Our target is the bacterial DNA gyrase subunit B protein, represented by this sequence: MKPLLFVITLVFAYPSYAIDFEKYKYVIITENECENIVSAIEKFEMLREYENLKAPNKQHNKCGIRYDGKLGCISITESSEALEENISFFENDPKWNSIATAMWNDCGVEYFGFERESISFE

And here is the 70-residue minibinder we start from: SPFSDDELIEIVEHVREEMGLSDAEAEQLLEIAREAAAAMPPSNGEDEGPLEVAMMRYLREQMAEIRAAQ

Predicted starting complex, target first:
């Protein structure tokens, strides 16, 4: 007797910060050589928090260490237009630039290039 | 204080949205922000972006402690 009917469903009630891919449809993926990658990621986290406070359009950004040791970053926005509006907003912001410059210096560059892979979910 | 009251309100409203704060929690957090800002030396004009992030992190930690104590 007894089929084992235990379905262990690990359903955690997470806060409503999950990304809604019905709304967030534009993805940017970058990779960069980065000399001091651990410190750069710490500064990226500061930059991300600043952007979340100020950006005209919500964005979901994260950076990490790629399998090949480079710095890998993703950015997810509603559209390419939403991303371009955010970029234009921050380009001349001295507070943003102070954090971004510190991060780029950790990577041994003056700035990151804007060449990237992009994925649109429509 | 390196923060205007308007800047503190902006930061608290951002944390309110992030953490789902009640009106009472947001009012409490704004008073905490005002007290913290009043204890800070005036800005000398350098890199204030890191200060805004530091205040946000501080306020998140303070609210988490308040909620844990209840």
């Amino acid at each position: 007797m007894k089929p084992l009917l235990f379905v262990i469903t690990l359903v955690f009630a997470y806060p409503s910060y999950a990304i809604d891919f019905e709304k967030y449809k534009y993805v940017i993926i970058t990779e960069n050589e980065c000399e001091n990658i651990v410190s750069a990621i710490e500064k990226f986290e500061m930059l991300r928090e600043y952007e979340n406070l100020k950006a005209p359009n919500k964005q979901h950004n994260k950076c990490g260490i790629r399998y090949d040791g480079k710095l890998g970053c993703i950015s997810i926005t509603e559209s390419s237009e939403a991303l371009e509006e955010n970029i234009s907003f921050f380009e001349n912001d001295p507070k943003w630039n102070s954090i971004a410059t510190a991060m780029w210096n950790d990577c041994g560059v003056e700035y990151f290039g804007f060449e990237r892979e992009s994925i649109s979910f429509e | 204080s390196p923060f205007s009251d308007d800047e503190l309100i902006e930061i608290v409203e951002h944390v309110r949205e992030e953490m789902g704060l009640s009106d009472a929690e947001a009012e409490q957090l704004l008073e905490i922000a005002r007290e913290a800002a009043a204890a800070m030396p005036p800005s000398n004009g350098e890199d204030e972006g890191p200060l805004e992030v530091a205040m946000m992190r501080y306020l998140r930690e303070q609210m988490a402690e308040i909620r844990a104590a209840q």

The site is helical. The target offers nonpolar surface at M46, Y50, L53 and I99, a negative charge at E49, and positive charges at K54 and K95. The binder meets it with helix 1, helix 3 and the loop leading into helix 3. Nothing here has been tested at the bench; the structures and the effects on binding are all computed. Each mutant changes the binder and is compared with the running best, initially our starting design.

We begin with E48H, in the loop, where the glutamate rests against the target's K95. Predicted binding is greatly reduced. The mutant cannot be placed reliably on the target, so we have no new contacts to inspect. A plausible reading is that the lysine favors a negative neighbor, and histidine is mostly neutral.

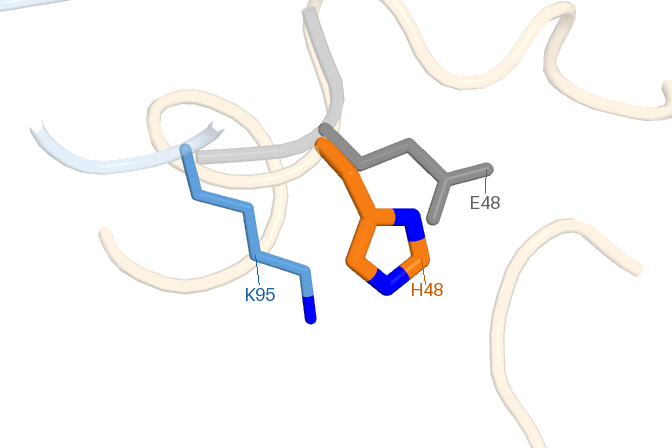
E48H beside target K95, with the old side chain in gray, the new one in orange and the target in blue. The close-ups each come from a single predicted structure, whose polar contacts are dashed; the text goes by what most predictions agree on, which may be fewer bonds.

Next comes R57V, in helix 3. This arginine lies against the target's E49 and forms a salt bridge with it. The change is predicted to diminish binding sharply, and the binder's position becomes uncertain. Valine is short, uncharged and less comfortable in a helix, any of which could matter.

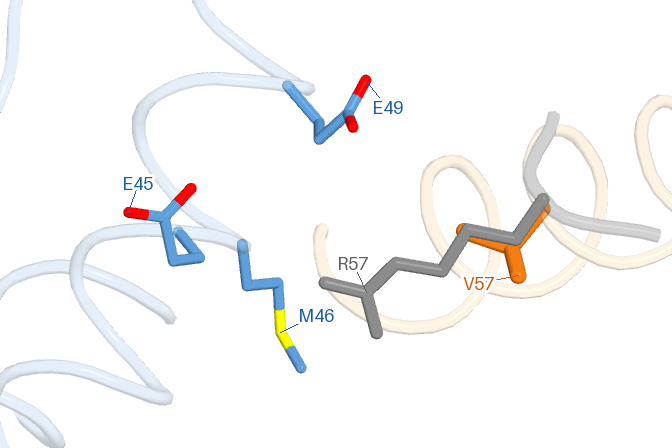
R57V with target residues E45, M46 and E49.

Now take I11M+G49A+R57H. I11, in helix 1, grazes target L53; G49, in helix 3, brushes target Y50, K95 and I99; and R57 makes the bridge we just saw. Predicted affinity is far lower, so we keep the starting design. No dependable complex emerges. Losing the arginine may be enough to explain that, though we cannot separate the changes.

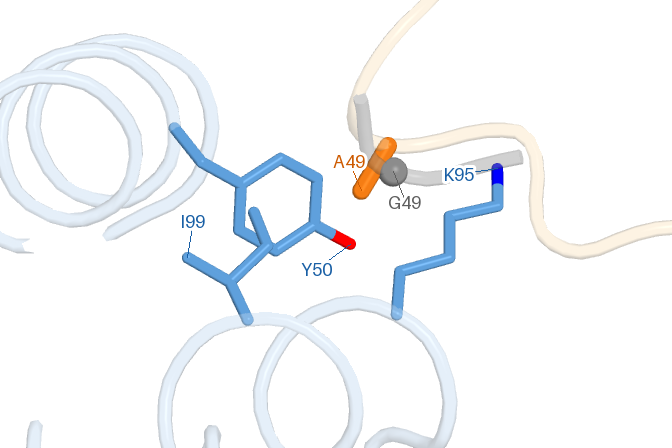
G49A with target residues Y50, K95 and I99.

What about P50F? The proline sits early in helix 3, against the target's M46 and I99. Predicted binding is greatly improved, and this becomes the running best. Phenylalanine keeps those partners and reaches target A102, while the binder's E52 settles against target Y50. The large ring probably covers more of this nonpolar patch, shielding it from water.

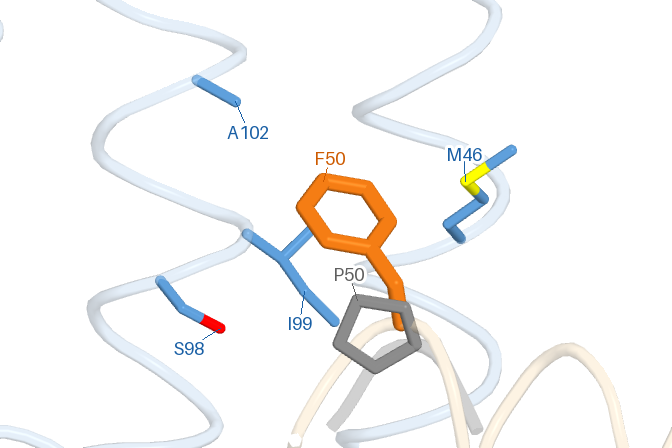
P50F with target residues M46, S98, I99 and A102.

Carrying F50 forward, we try A24E in helix 2, where the alanine has no lasting contact with the target. Predicted binding is essentially unchanged, and the change is not kept. Glutamate finds no partner either, presumably because the position lies away from the interface.

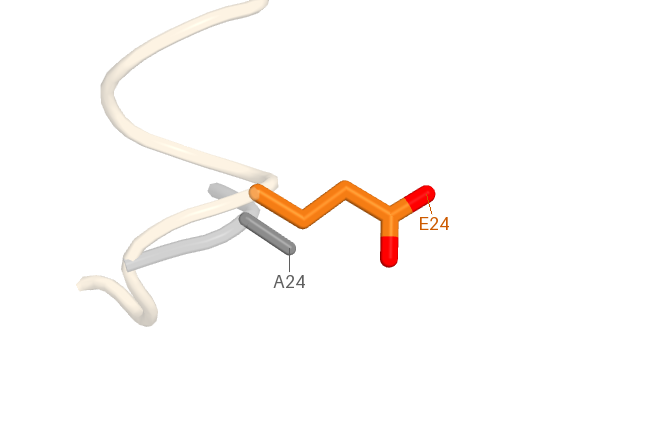
A24E, with no target residue near enough to draw.

In E46S+M56I+R57H, the loop glutamate only skims target S98. On helix 3, M56 lies against target E49 and L53, and R57 pairs with that same E49. Predicted affinity is lower. S46 still skims target S98, which gains a hydrogen bond from the backbone of the binder's G49. But I56 retains only target L53, and H57 hardly reaches target E49. A looser hold on that glutamate is the likely cost.

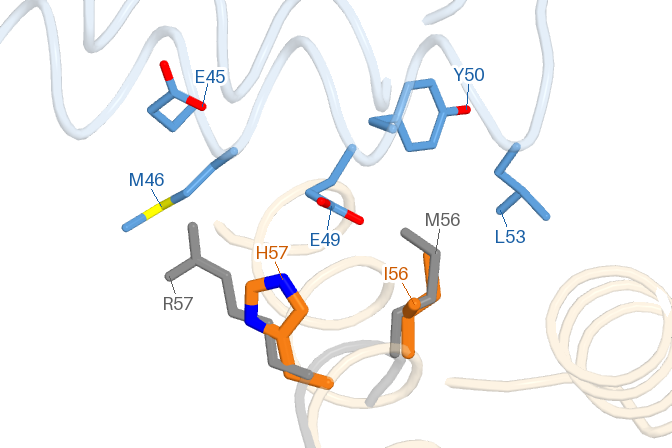
M56I+R57H with target residues E45, M46, E49, Y50 and L53.

Consider H14V+G49D+R57K. H14, in helix 1, leans on target N52 and L53; G49 brushes target Y50, K95, S98 and I99; and R57 bridges to target E49. Together these are predicted to diminish binding severely, leaving no trustworthy arrangement of the chains. Lysine preserves the positive charge, so one suspect is aspartate crowding the space around the glycine, although the other changes may contribute.

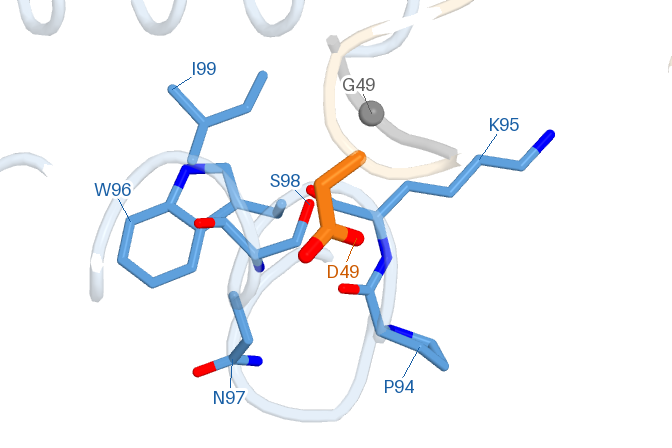
G49D, overlaid on the earlier design's pose, with target residues P94 through I99.

Our next mutant is E7Q+E48Q+F50L. In the running best, E7 of helix 1 forms a salt bridge with target K95, E48 rests on that lysine, and F50 covers target M46, I99 and A102. Predicted binding is much reduced. Q48 stays against the lysine, but Q7 scarcely meets it, and L50 falls short of target A102. The binder's E52 also loses its snug fit against target Y50 and K95. Weaker charge attraction and a smaller nonpolar side chain may share the blame.

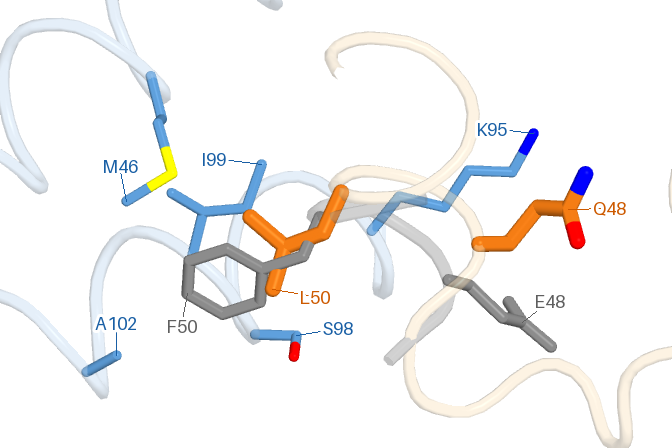
E48Q+F50L with target residues M46, K95, S98, I99 and A102.

On to I11L+E52A+M56W. I11 now sits against target L53. E52, in helix 3, contacts target Y50 and K95 and forms salt bridges with target K54 and K95, while M56 spans target E49 and L53. Predicted affinity comes out far lower. A52 keeps only target Y50, W56 keeps only target L53, and L11 just grazes that leucine. Elsewhere, the binder's H14 leaves target N52 and its R60 loses a bridge to target E49. New contacts from G49 to target S98 and from F50 to target K43 apparently cannot make up for the lost charge pairs.

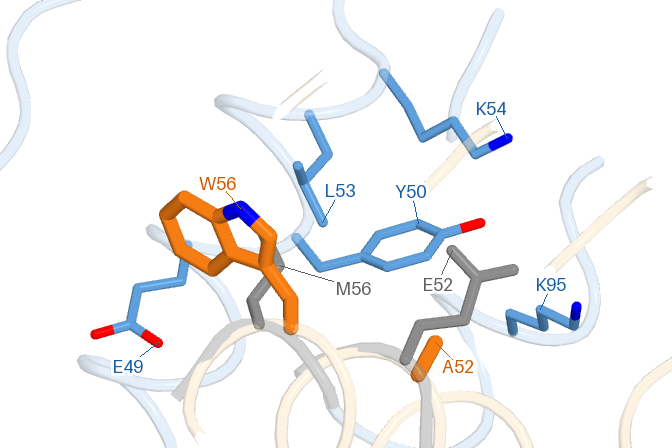
E52A+M56W with target residues E49, Y50, L53, K54 and K95.

Then we have E17W+F50L+V53H. E17, in helix 1, has no regular partner on the target, F50 occupies its nonpolar patch, and V53, a turn further along helix 3, nestles among target M46, E49 and Y50. Predicted binding is heavily reduced, and the complex is too uncertain to read. A larger, polar histidine may fit poorly in the valine's place, compounding the loss of the phenyl ring.

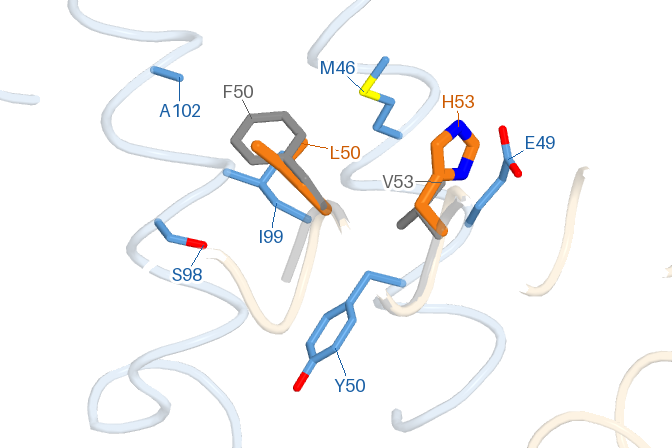
F50L+V53H, overlaid on the earlier design's pose, with target residues M46, E49, Y50, S98, I99 and A102.

H14L+F50N+E52K replaces the histidine on target N52 and L53, the ring on target M46, I99 and A102, and the glutamate bridging to target K54 and K95. The combination is predicted to diminish binding greatly. Without a credible placement we can only reason from chemistry: asparagine would put a polar group on a nonpolar patch, and lysine would face like charges.

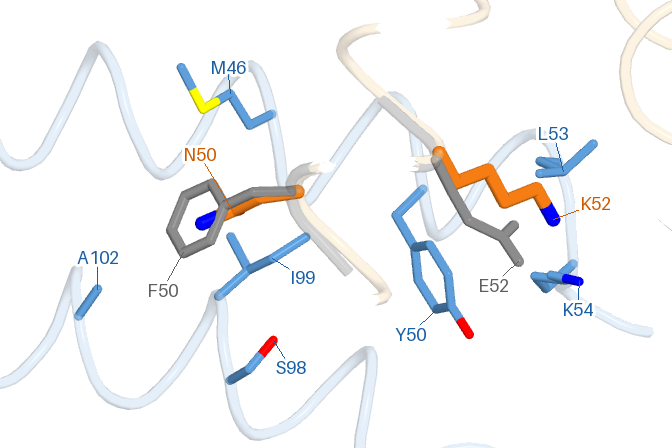
F50N+E52K, overlaid on the earlier design's pose, with target residues including M46, Y50, K54 and I99.

Now E10G+E46L+E52G. E10, in helix 1, lies along target L53 and K54 and forms a salt bridge with the latter. E46 skims target S98, and E52 pairs with target K54 and K95. Here predicted affinity is much lower, with no reliable picture of the interface. The glycines remove acidic partners for the lysines and may also loosen the helices they sit in.

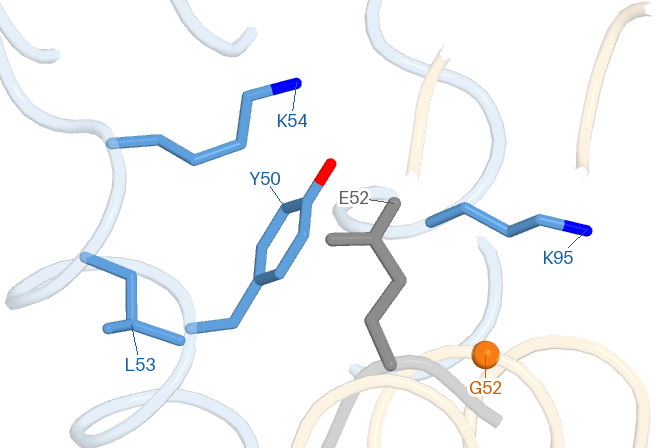
E52G with target residues Y50, L53, K54 and K95.

What does E46D do on its own? The loop glutamate makes only glancing contact with target S98. Predicted binding stays about the same, and the running best still carries just P50F. Aspartate touches the serine just as lightly, which suggests that side-chain length matters little here.

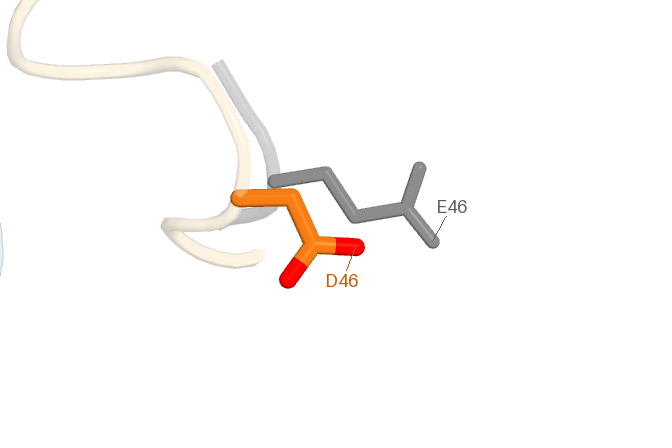
E46D, with no target residue close enough to appear.

Staying in the loop, we come to P42D+E46D+E48D. P42 has no persistent target contact, E46 skims target S98, and E48 rests on target K95. This set is predicted to boost binding, and all three changes join P50F in the running best. D42 and D46 have no steady partners, and D48 only brushes target K95 and S98. The gains appear next door: the binder's D47 meets target P94, and its G49 backbone forms a hydrogen bond with target S98. Perhaps the loop seats differently, or its extra negative charge suits the target's lysines. E46D alone made little difference, but we cannot assign the credit to any one change.

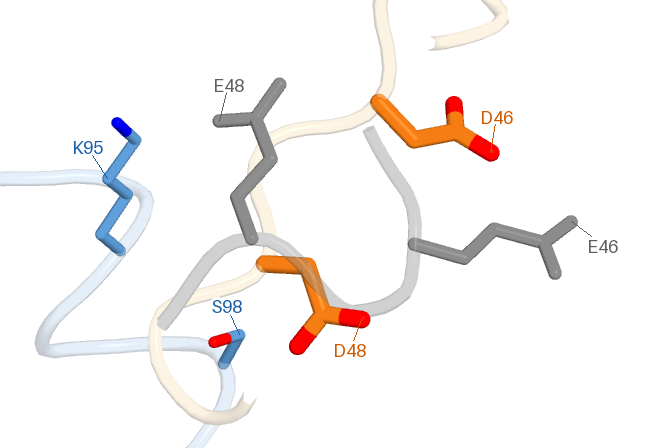
E46D+E48D with target residues K95 and S98.

From that design we make S43D+G49D+F50G. S43, in the loop, has no stable contact; G49 makes the backbone hydrogen bond to target S98; and F50 covers target M46, I99 and A102. Predicted binding is drastically reduced, and where the binder would sit is unclear. Removing the ring probably leaves the patch bare, while aspartate may obstruct the backbone's close approach.

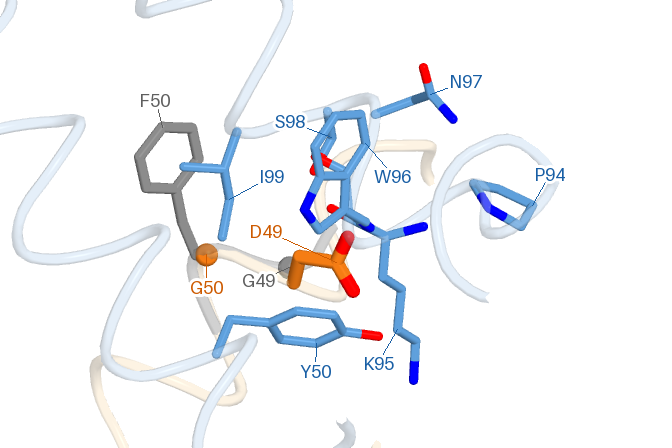
G49D+F50G, overlaid on the earlier design's pose, with target Y50 and P94 through I99.

F50Y adds a hydroxyl to the ring lying on target M46, I99 and A102. Predicted affinity is lower. The tyrosine holds on to target M46 and I99 but loses A102. Since this is the only change, we can infer that the spot prefers a ring without a polar tip, whether for lack of room or because the hydroxyl is costly to take out of water.

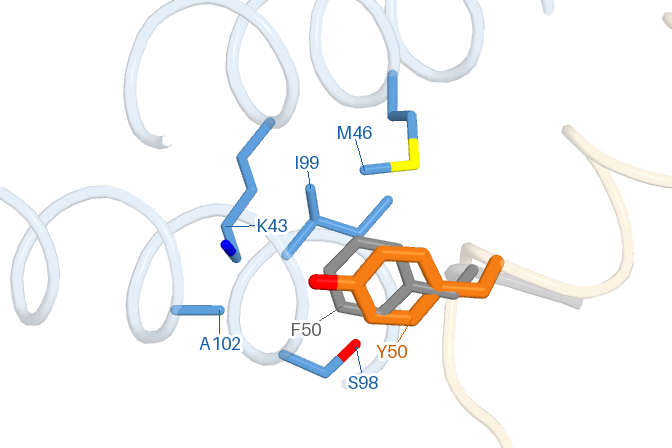
F50Y with target residues K43, M46, S98, I99 and A102.

With F50M+R57K+R60Q, everything is on helix 3: the ring on the nonpolar patch, and the arginines that bridge to target E49. Predicted binding is strongly reduced. M50 contacts target K43, M46 and I99 but misses A102. K57 keeps a salt bridge to target E49 without the arginine's close fit, and Q60 lets go of the target. A more flexible side chain on the patch and a weaker grip on the glutamate could each contribute.

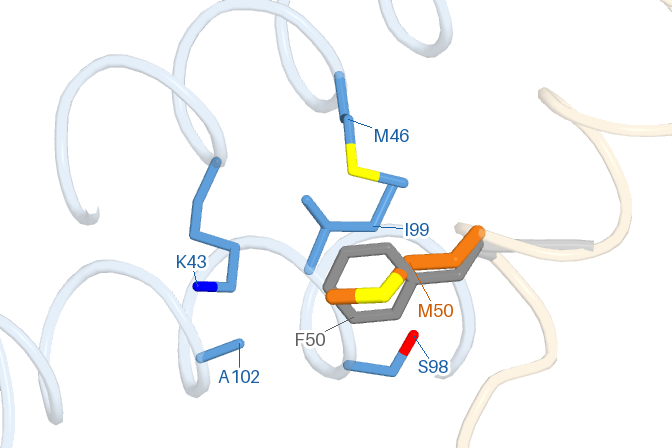
F50M with target residues K43, M46, S98, I99 and A102.

Take E7R+H14Q+E52D. E7 bridges to target K95, H14 leans on target N52 and L53, and E52 now lies against target Y50 and K95, pairing with that lysine. The mutant is predicted to diminish binding and is set aside. Q14 and D52 preserve their predecessors' contacts, whereas R7 brings a positive charge close to target K54 and K95. Repulsion is the likeliest explanation, though it is not tested in isolation.

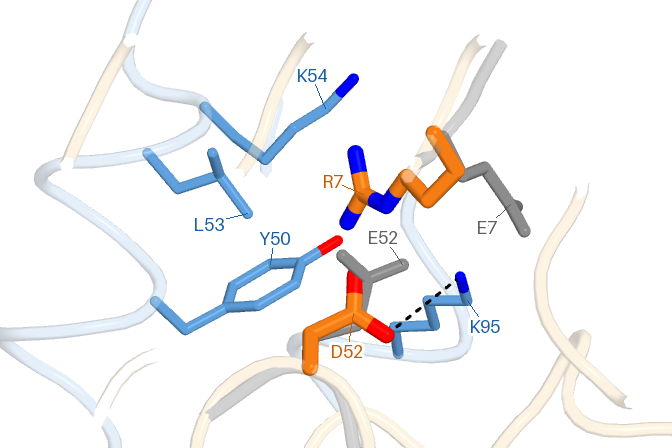
E7R+E52D with target residues Y50, L53, K54 and K95.

So the best design overall is P42D+E46D+E48D+P50F, with a confidently modelled interface and far higher predicted affinity than the start: SPFSDDELIEIVEHVREEMGLSDAEAEQLLEIAREAAAAMPDSNGDDDGFLEVAMMRYLREQMAEIRAAQ

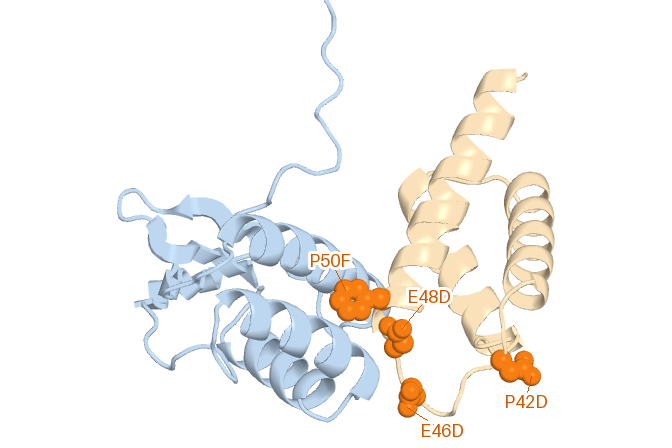
The whole final complex, with the target in pale blue, the binder in pale orange and the side chains that differ from the start as orange spheres.

What does this target want from a binder? Most clearly, the predictions favor a large, nonpolar ring at binder position 50, covering target M46, I99 and A102. Phenylalanine beats proline and tyrosine in direct comparisons. Around it, the favored design has compact V53 against target M46, E49 and Y50, with I11, H14 and M56 gathered on target L53, although those positions were only changed in combinations.

The predictions also favor matching charges: arginines at binder positions 57 and 60 for target E49, and acidic side chains at 7, 10 and 52 for target K54 and K95. They prefer an acidic loop, including position 48, followed by glycine at 49, whose backbone can approach target S98. What they suggest avoiding is a small or polar residue on the nonpolar patch, added bulk at binder positions 49 and 53, the loss of salt bridges, and positive charge facing the target's lysines.